The target is large ribosomal subunit protein bL9 from the Parcubacteria group, with this sequence: MKVILLKNVSNLGEENEIKEVAMGYARNFLFPQNLAIEATPQALAQLEEKKAKQEKEAEADLAAAEALAQKIDGESFEIKVKASGAGTLYAAIAPAKIVSILKAKGFSVRPNQIILKTAMKEVGEYEALIQLDHGLEAKVTLIVSTE

The starting design is a helical minibinder of 94 residues: MTFEEELDRLGREFSRLRREFNRIPDDPSSLDRIEEVYERLLRVYERMEEAKRRAEERGERISPEVLQEAELYGVHHREAARRLREARERYRGQ

Co-folded model of the target and the binder:
């Protein structure tokens, strides 16, 4: 009988694969353990719908990454913080702070998407690389000044 | 009784024991239970192998699908054996 795998099953196949298996094996092992479902026309239609939804989400993710890259590449963002009289910050600026500043300007990124070449410990200008999905990237200038 | 019929009954027992085995928490207090349920799984798998050997000795033709099913129970048994080995290494002496 044909089944759709719900999870990877060693030596049988991967999630969402359609496999021909013995009826007893499906009924006794795969179905009771939620490892597969019967490949009925309804189940196959649901699988295709799931794949189509995932493709649309991937397309939306790409479009969002392209739009973000277009909007922020080459832009400058000011970060005002407390510093000593010599311009040394009391703590290095973490990626989370940069995320907050970008979010305030309407740009949604995660801290792990931000690459800094050097620690931001003094007032000055810094270049940050923002890694986006699909191999896209944007460069921004961070201007650190006293508040 | 054909090998396929024997495997059907043994597969139901194996599947029930595998679900019980999967529900056992991975902690030191569970080691004895893990060992107990694995021993029961092993005996069911051994009956499967014996049934296959007897079917071959009497010249029974076994379909490729049923042969694959029998092999897959071996894979699932070895997965359980690995969990027991890892639990013994982690919790032995506790």
């Amino acid at each position: 009988m044909k089944v759709i795998l719900l999870k990877n099953v060693s030596n049988l196949g991967e999630e969402n694969e359609i496999k021909e298996v013995a009826m007893g094996y499906a009924r006794n092992f795969l179905f009771p353990q939620n490892l597969a479902i019967e490949a009925t026309p309804q189940a196959l239609a649901q699988l295709e719908e799931k794949k189509a939804k995932q493709e649309k989400e991937a397309e939306a993710d790409l479009a969002a990454a392209e739009a973000l890259a277009q909007k922020i590449d080459g832009e400058s963002f000011e970060i005002k913080v407390k510093a000593s009289g010599a311009g040394t910050l009391y703590a290095a600026i973490a990626p989370a702070k940069i995320v907050s500043i970008l979010k305030a300007k309407g740009f949604s990124v995660r801290p792990n998407q931000i690459i800094l070449k050097t620690a931001m410990k003094e007032v000055g200008e810094y270049e940050a690389l923002i890694q986006l999905d699909h191999g896209l990237e944007a460069k921004v200038t961070l201007i650190v000044s006293t508040e | 009784m054909t090998f396929e019929e024997e495997l059907d009954r043994l597969g139901r027992e194996f599947s029930r024991l595998r679900r019980e085995f999967n529900r056992i928490p991975d902690d030191p207090s569970s080691l004895d239970r893990i060992e107990e349920v694995y021993e029961r799984l092993l005996r069911v798998y051994e009956r499967m192998e014996e049934a296959k050997r007897r079917a071959e000795e009497r010249g029974e033709r076994i379909s490729p699908e049923v042969l694959q099913e029998a092999e897959l129970y071996g894979v699932h048994h070895r997965e359980a054996a690995r969990r027991l080995r890892e639990a013994r290494e982690r919790y032995r002496g506790q």

The site centres on a target helix carrying Tyr25, Asn28 and Phe29. Around it lie a loop from Val9 to Leu12, the strand residues Glu20 and Val21 followed by Ala22, and a loop containing Pro32 and Gln33. In the starting design, binder helix 1 lies against the target's Asn28, Phe29 and Gln33, while helix 3 runs from the target's Ala22 past Tyr25 and Phe29 to Ser10. Every structure and binding effect here is computed, and none is measured.

## Candidate 1: Tyr73Ile

In silico, Tyr73Ile should lower affinity for the target sharply. Tyr73, on binder helix 3, rests against the target's Tyr25 and Phe29, and with isoleucine there the binder has no reliable placement. Isoleucine is hydrophobic but short and branched, so it probably cannot cover both target rings as tyrosine does. Tyr73 stays.

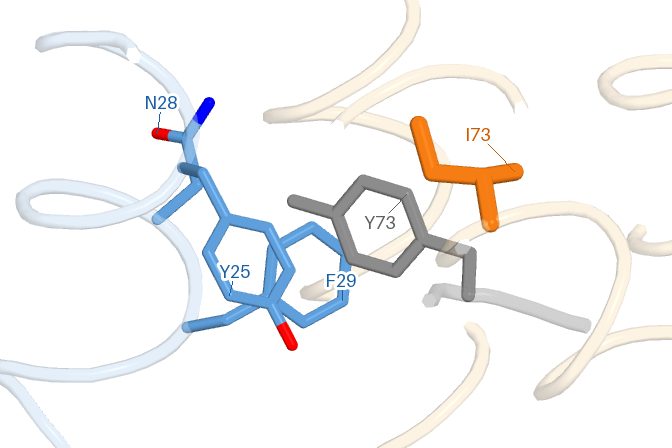
Tyr73Ile, with the old side chain in gray, the new one in orange, and the target's Tyr25, Asn28 and Phe29 in blue. In every panel, a dashed line is a polar contact in that particular model; the discussion ignores those that don't recur across predictions.

## Candidate 2: Phe14Val

The Phe14Val variant is predicted to bind less avidly than the starting design. Phe14 reaches from binder helix 1 to the target's Phe29, and the valine version gives no trustworthy complex. The smaller side chain presumably leaves part of that target ring uncovered, so the phenylalanine is retained.

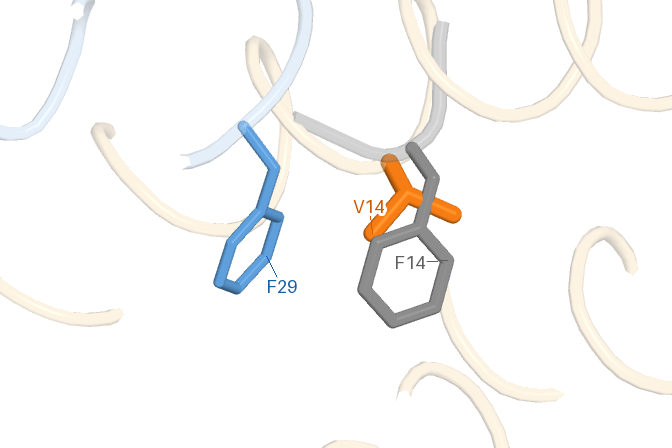
Phe14Val beside the target's Phe29.

## Candidate 3: His76Arg

Swap in His76Arg and the design ends up a much weaker binder in the prediction. His76, on binder helix 3, hydrogen bonds to the target's Tyr25 while leaning on Phe29. With arginine, the docking becomes uncertain. Arginine can donate hydrogen bonds too, but its length and charge may fit poorly where a compact ring sat. The mutation is dropped.

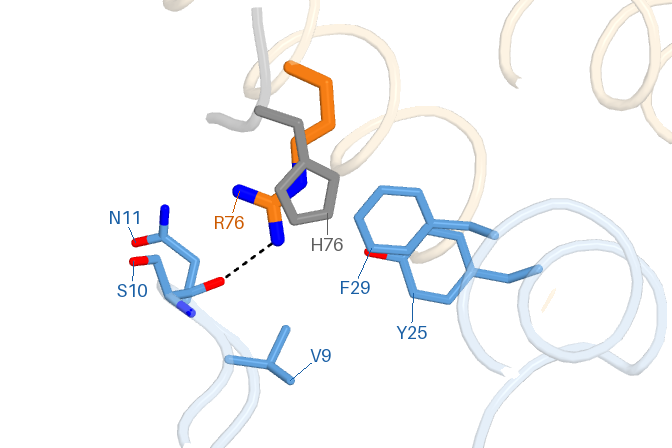
His76Arg with the target's Tyr25, Phe29 and loop residues Val9 to Asn11.

## Candidate 4: Asp8Gly

Introduce Asp8Gly and what you get is no real shift in predicted binding. Asp8, on binder helix 1, hydrogen bonds to the target's Asn28 through both backbone and side chain, and glycine keeps only the backbone bond. Elsewhere, binder Glu65 is no longer close to the like charge of target Glu20. Either the side-chain bond is worth little or the two changes offset each other. The starting design remains the best so far.

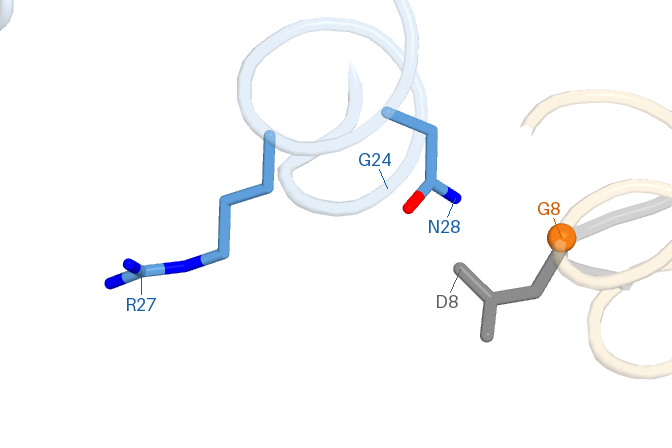
Asp8Gly near the target's Gly24, Arg27 and Asn28.

## Candidate 5: Gly11Lys

Computed against the best design so far, Gly11Lys is strongly negative for binding. Gly11, on binder helix 1, only grazes the target's Asn28, yet the lysine variant cannot be placed with confidence. Having no side chain probably lets the helix lie close to the target here, leaving no room for lysine. Gly11 stays, a reminder that a residue can matter while touching very little.

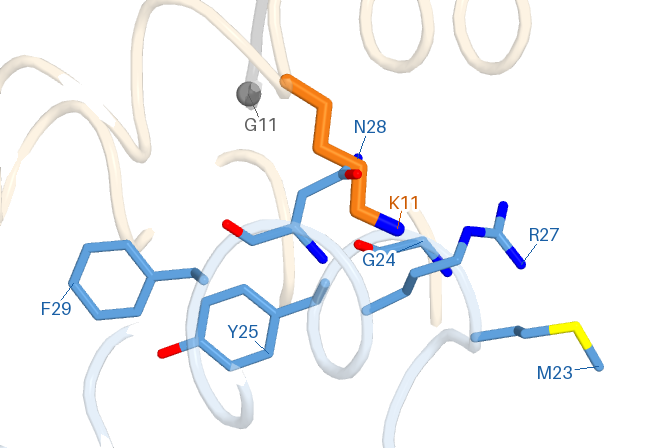
Gly11Lys laid onto the earlier design's pose, among target residues including Gly24, Tyr25, Asn28 and Phe29.

## Candidate 6: Leu72Lys and Tyr73Phe

Leu72Lys and Tyr73Phe, placed together in the best design so far, shift predicted binding very unfavorably. On binder helix 3, Leu72 nestles against the target's Asn11, Leu12 and Tyr25, and Tyr73 against Tyr25 and Phe29. The double mutant has no dependable binding mode. Burying a charge in place of leucine is a plausible cause, but its effect cannot be separated from the loss of the tyrosine hydroxyl. Neither mutation is kept.

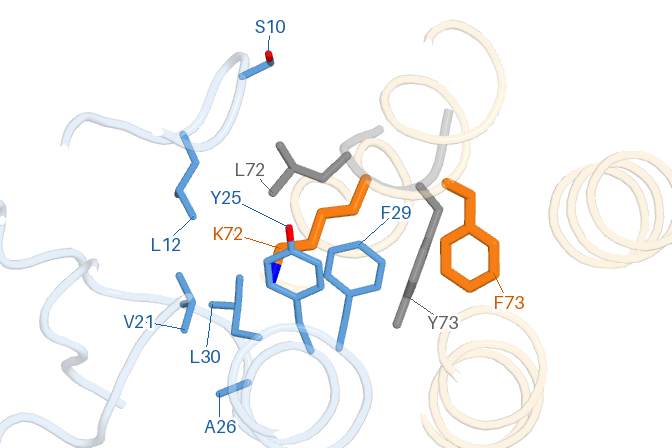
Leu72Lys and Tyr73Phe laid onto the earlier design's pose, with target residues including Leu12, Val21, Tyr25 and Phe29.

## Candidate 7: His76Tyr

By calculation, His76Tyr should cost a great deal of affinity. Where binder His76 engaged the target's Tyr25 and Phe29, tyrosine yields no convincing complex. A ring with a polar group is apparently not enough. Tyrosine and arginine are both larger than histidine, which suggests that space is tight, and His76 is retained.

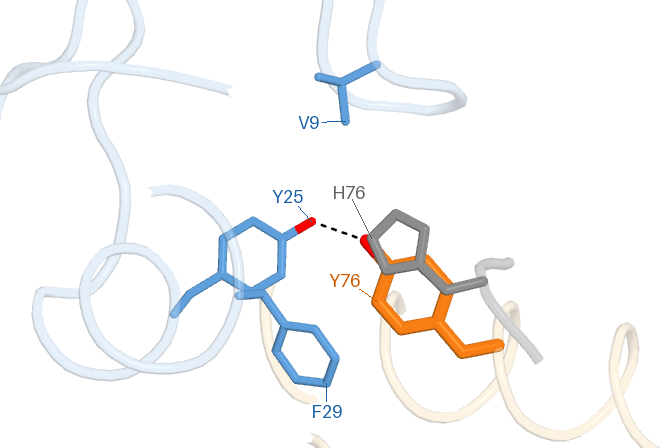
His76Tyr beside the target's Val9, Tyr25 and Phe29.

## Candidate 8: Tyr73His

The Tyr73His variant is expected to bind far less avidly than the best design so far. Histidine keeps a flat ring at binder position 73, but the arrangement against the target's Tyr25 and Phe29 can no longer be modelled reliably. Taken with the isoleucine result, this suggests a need for a large aromatic surface that the smaller, more polar histidine lacks. The starting design still stands.

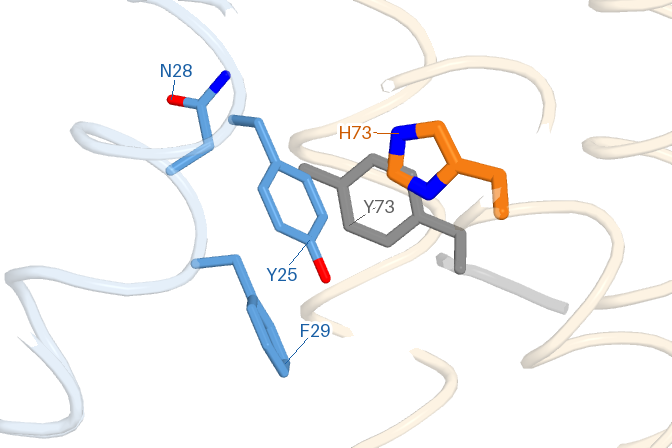
Tyr73His with the target's Tyr25, Asn28 and Phe29.

## Candidate 9: Arg9Glu

Swap in Arg9Glu and the design comes out as a stronger predicted binder. Neither residue makes a lasting contact with the target from this position on binder helix 1, so the contacts do not explain the gain. Charge reversal might ease repulsion along an arginine-rich helix, though that is conjecture. Arg9Glu is carried forward.

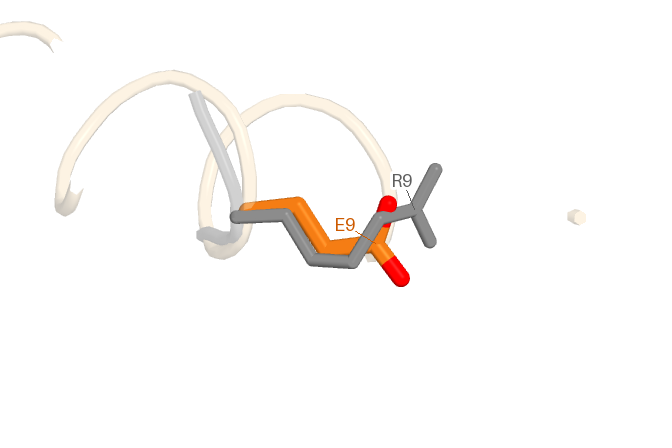
Arg9Glu, with no target residue close enough to be drawn.

## Candidate 10: Leu72Met

Introduce Leu72Met and modelled binding stays about level with the Glu9 design. Methionine meets the same target residues as leucine, namely Asn11, Leu12 and Tyr25, so this patch seems to accept a flexible hydrophobic chain of similar size. Binder Ser15 also gains a backbone hydrogen bond to target Gln33, with no evident net benefit. Leu72 stays.

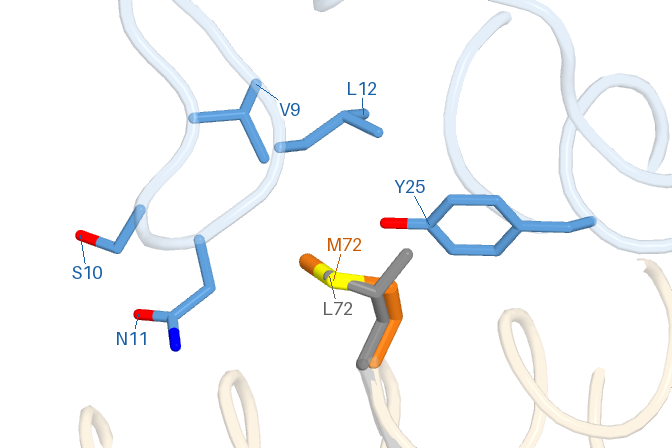
Leu72Met against the target's Tyr25 and the loop from Val9 to Leu12.

## Candidate 11: Arg18Tyr

For Arg18Tyr versus the best design so far, the computed outcome is positive for binding. Arg18, on binder helix 1, lies against the target's Phe29, and tyrosine keeps that partner. The gain probably lies in the quality of the contact, since a rigid aromatic ring can meet phenylalanine without the cost of ordering a long, charged chain. Tyr18 joins Glu9 in the best design so far.

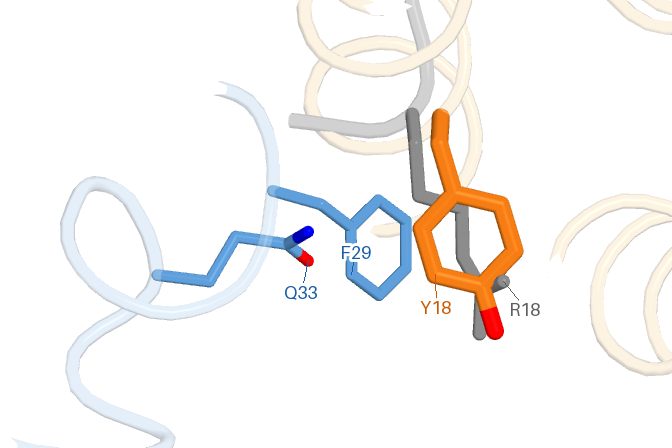
Arg18Tyr next to the target's Phe29 and Gln33.

## Candidate 12: Glu69Gln

Glu69Gln, when placed in the best design so far, shifts modelled binding unfavorably. Glu69, on binder helix 3, touches the target's Ala22 and Tyr25 and hydrogen bonds to the Tyr25 backbone. Glutamine still touches Tyr25 but loses the bond and the Ala22 contact, and binder Glu65 also parts from Ala22. A carboxylate is probably the better acceptor for a backbone NH near the start of the target helix. Glu69 is retained.

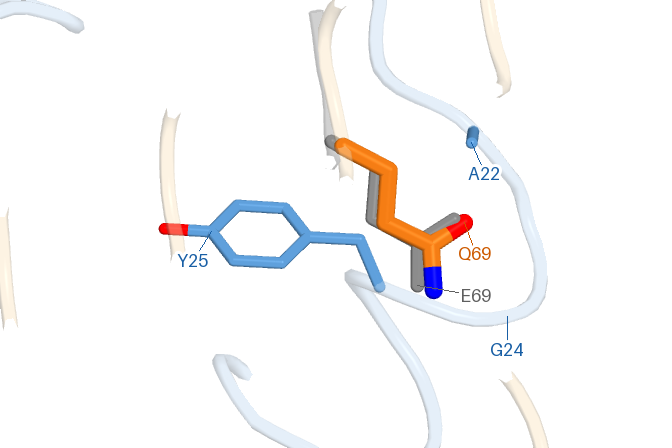
Glu69Gln by the target's Ala22, Gly24 and Tyr25.

## Candidate 13: Leu67Ala

In silico, Leu67Ala should not appreciably alter affinity. Although position 67 is on binder helix 3, neither leucine nor alanine engages the target consistently, which fits the flat result. The mutation is not carried forward.

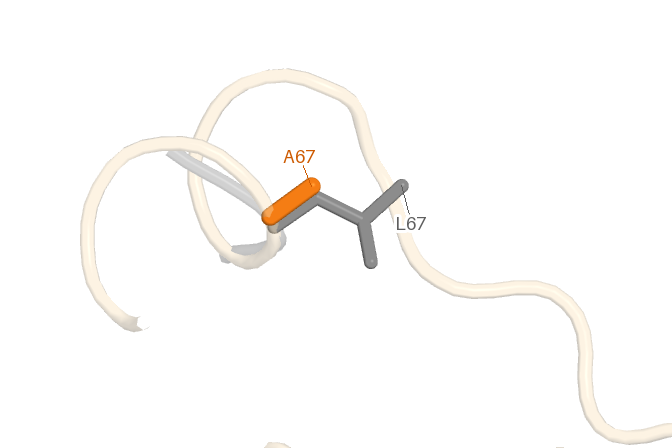
Leu67Ala, with no target residue near enough to show.

## Candidate 14: Arg16Glu and Glu65Leu

The variant with Arg16Glu and Glu65Leu is predicted to bind more avidly than the best design so far. Glu65, on binder helix 3, touches the target's Val21 and Ala22 but puts a negative charge near Glu20. Leucine lies against all three without that repulsion. Position 16, on binder helix 1, has no persistent target contact before or after. The leucine offers the readier explanation, but neither mutation is tested alone, so the credit belongs to the pair. Both are carried forward.

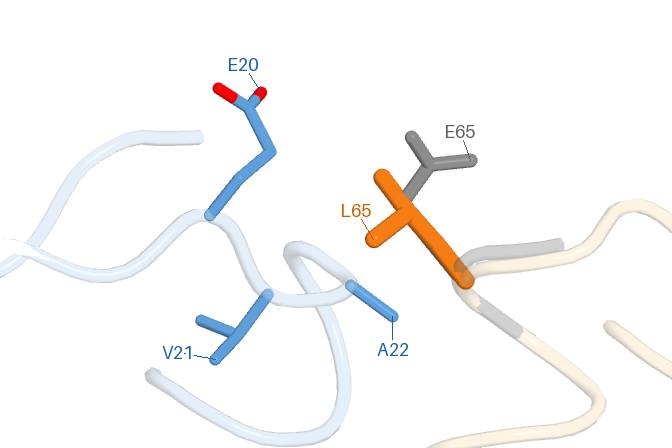
Glu65Leu against the target's Glu20, Val21 and Ala22.

## Candidate 15: Val75His and His76Gln

Swap in Val75His and His76Gln and the result is a weaker binder, as modelled. On binder helix 3, Val75 contacts the target's Ser10 and Asn11, whereas histidine reaches only Asn11, and binder Glu79 loses its hydrogen bond to Ser10. Gln76 preserves the hydrogen bond to target Tyr25 and sits against both Tyr25 and Phe29. The visible losses thus cluster around Ser10, although either mutation could contribute. Both are dropped.

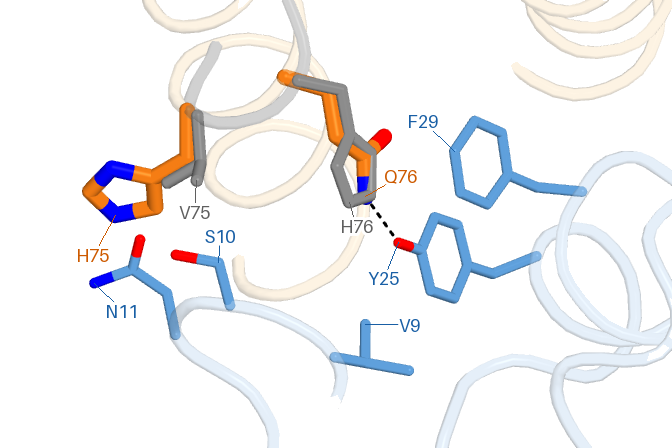
Val75His and His76Gln with the target's Val9, Ser10, Asn11, Tyr25 and Phe29.

## Candidate 16: Arg19Asp

Introduce Arg19Asp and you get essentially no change in computed binding. Arg19, on binder helix 1, rests on the target's Gln33, which the shorter aspartate hardly reaches. Meanwhile binder Ser15 gains backbone and side-chain hydrogen bonds to Gln33, which may compensate. Arg19 stays.

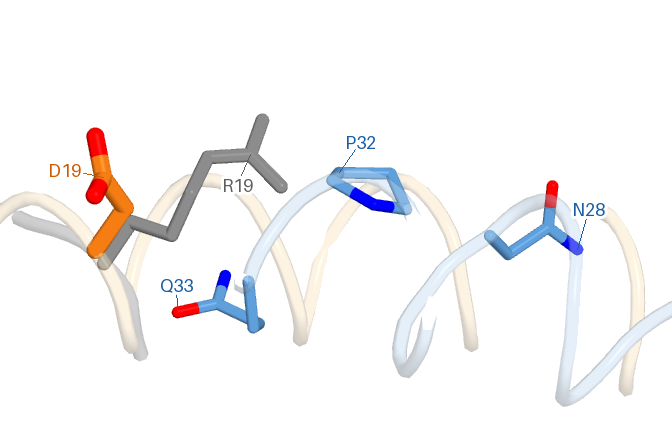
Arg19Asp near the target's Asn28, Pro32 and Gln33.

## Candidate 17: Arg19Gln

Computed against the best design so far, Arg19Gln is flat for binding. Glutamine lies against the target's Gln33 as arginine does. Positive, negative and neutral side chains all fare alike, so this edge of the interface appears permissive. The design is unchanged.

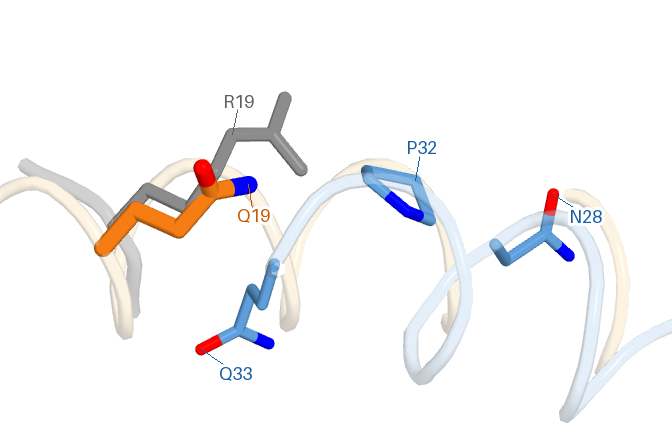
Arg19Gln alongside the target's Asn28, Pro32 and Gln33.

## Candidate 18: Leu72Ile

Placed in the best design so far, Leu72Ile moves predicted binding in an unfavorable direction. Isoleucine keeps the contacts with the target's Leu12 and Tyr25 but loses Asn11. Since methionine is tolerated, shape seems to matter here as well as hydrophobicity, and branching next to the backbone may limit the reach toward the target loop. Leu72 is retained.

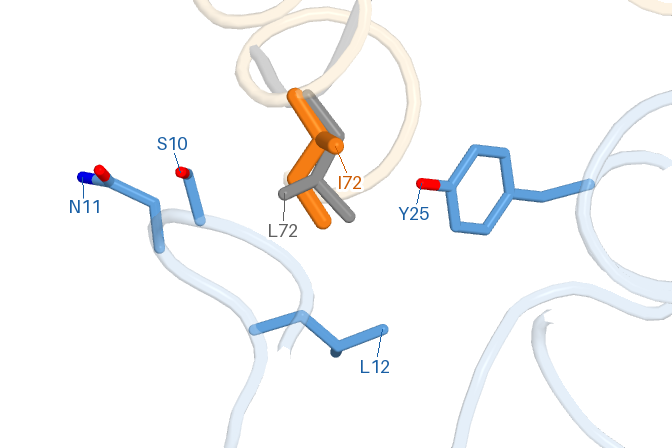
Leu72Ile with the target's Ser10, Asn11, Leu12 and Tyr25.

## The resulting design and what the target wants

The best design overall is candidate 14, which carries Arg9Glu, Arg16Glu, Arg18Tyr and Glu65Leu. It is predicted to bind far better than the start, and its interface is modelled with confidence.

Its sequence is: MTFEEELDELGREFSELYREFNRIPDDPSSLDRIEEVYERLLRVYERMEEAKRRAEERGERISPLVLQEAELYGVHHREAARRLREARERYRGQ

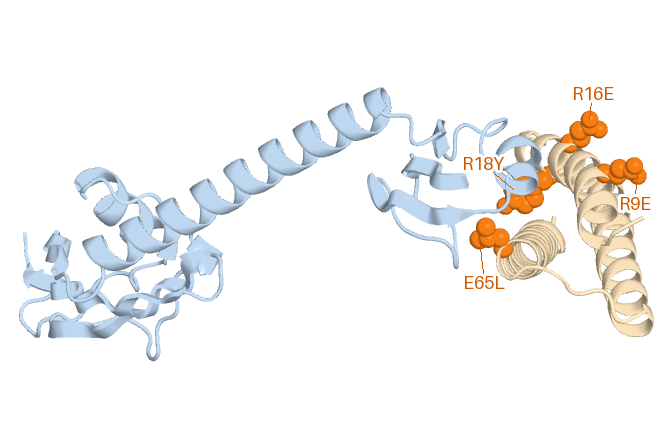
The whole final complex, with the target in pale blue, the binder in pale orange and the side chains that differ from the start as orange spheres.

The predictions favor a binder that surrounds the target's Tyr25 and Phe29 with rings. Binder Phe14 meets Phe29, Tyr73 spans both, and the compact His76 touches Phe29 while hydrogen bonding to Tyr25. Binder Tyr18 extends this cluster and, in the final complex, also reaches target Gln33.

Along binder helix 3, they favor a carboxylate at 69 for the target's Tyr25 backbone, and leucine or methionine at 72. Val75 and Glu79 hold the contacts with target Ser10, and leucine at 65 appears to suit the stretch from target Glu20 to Ala22, though it is only tested alongside Glu16. On binder helix 1, glycine is favored over lysine at 11 and glutamate over arginine at 9, while positions 8 and 19 tolerate the substitutions tried, as does 67 on helix 3.

The changes to avoid in the binder, by these predictions, are smaller side chains in place of the aromatics (valine at 14, isoleucine or histidine at 73), added bulk at 11 or 76, an amide at 69 and isoleucine at 72. The pairs Leu72Lys with Tyr73Phe and Val75His with His76Gln are also expected to weaken binding.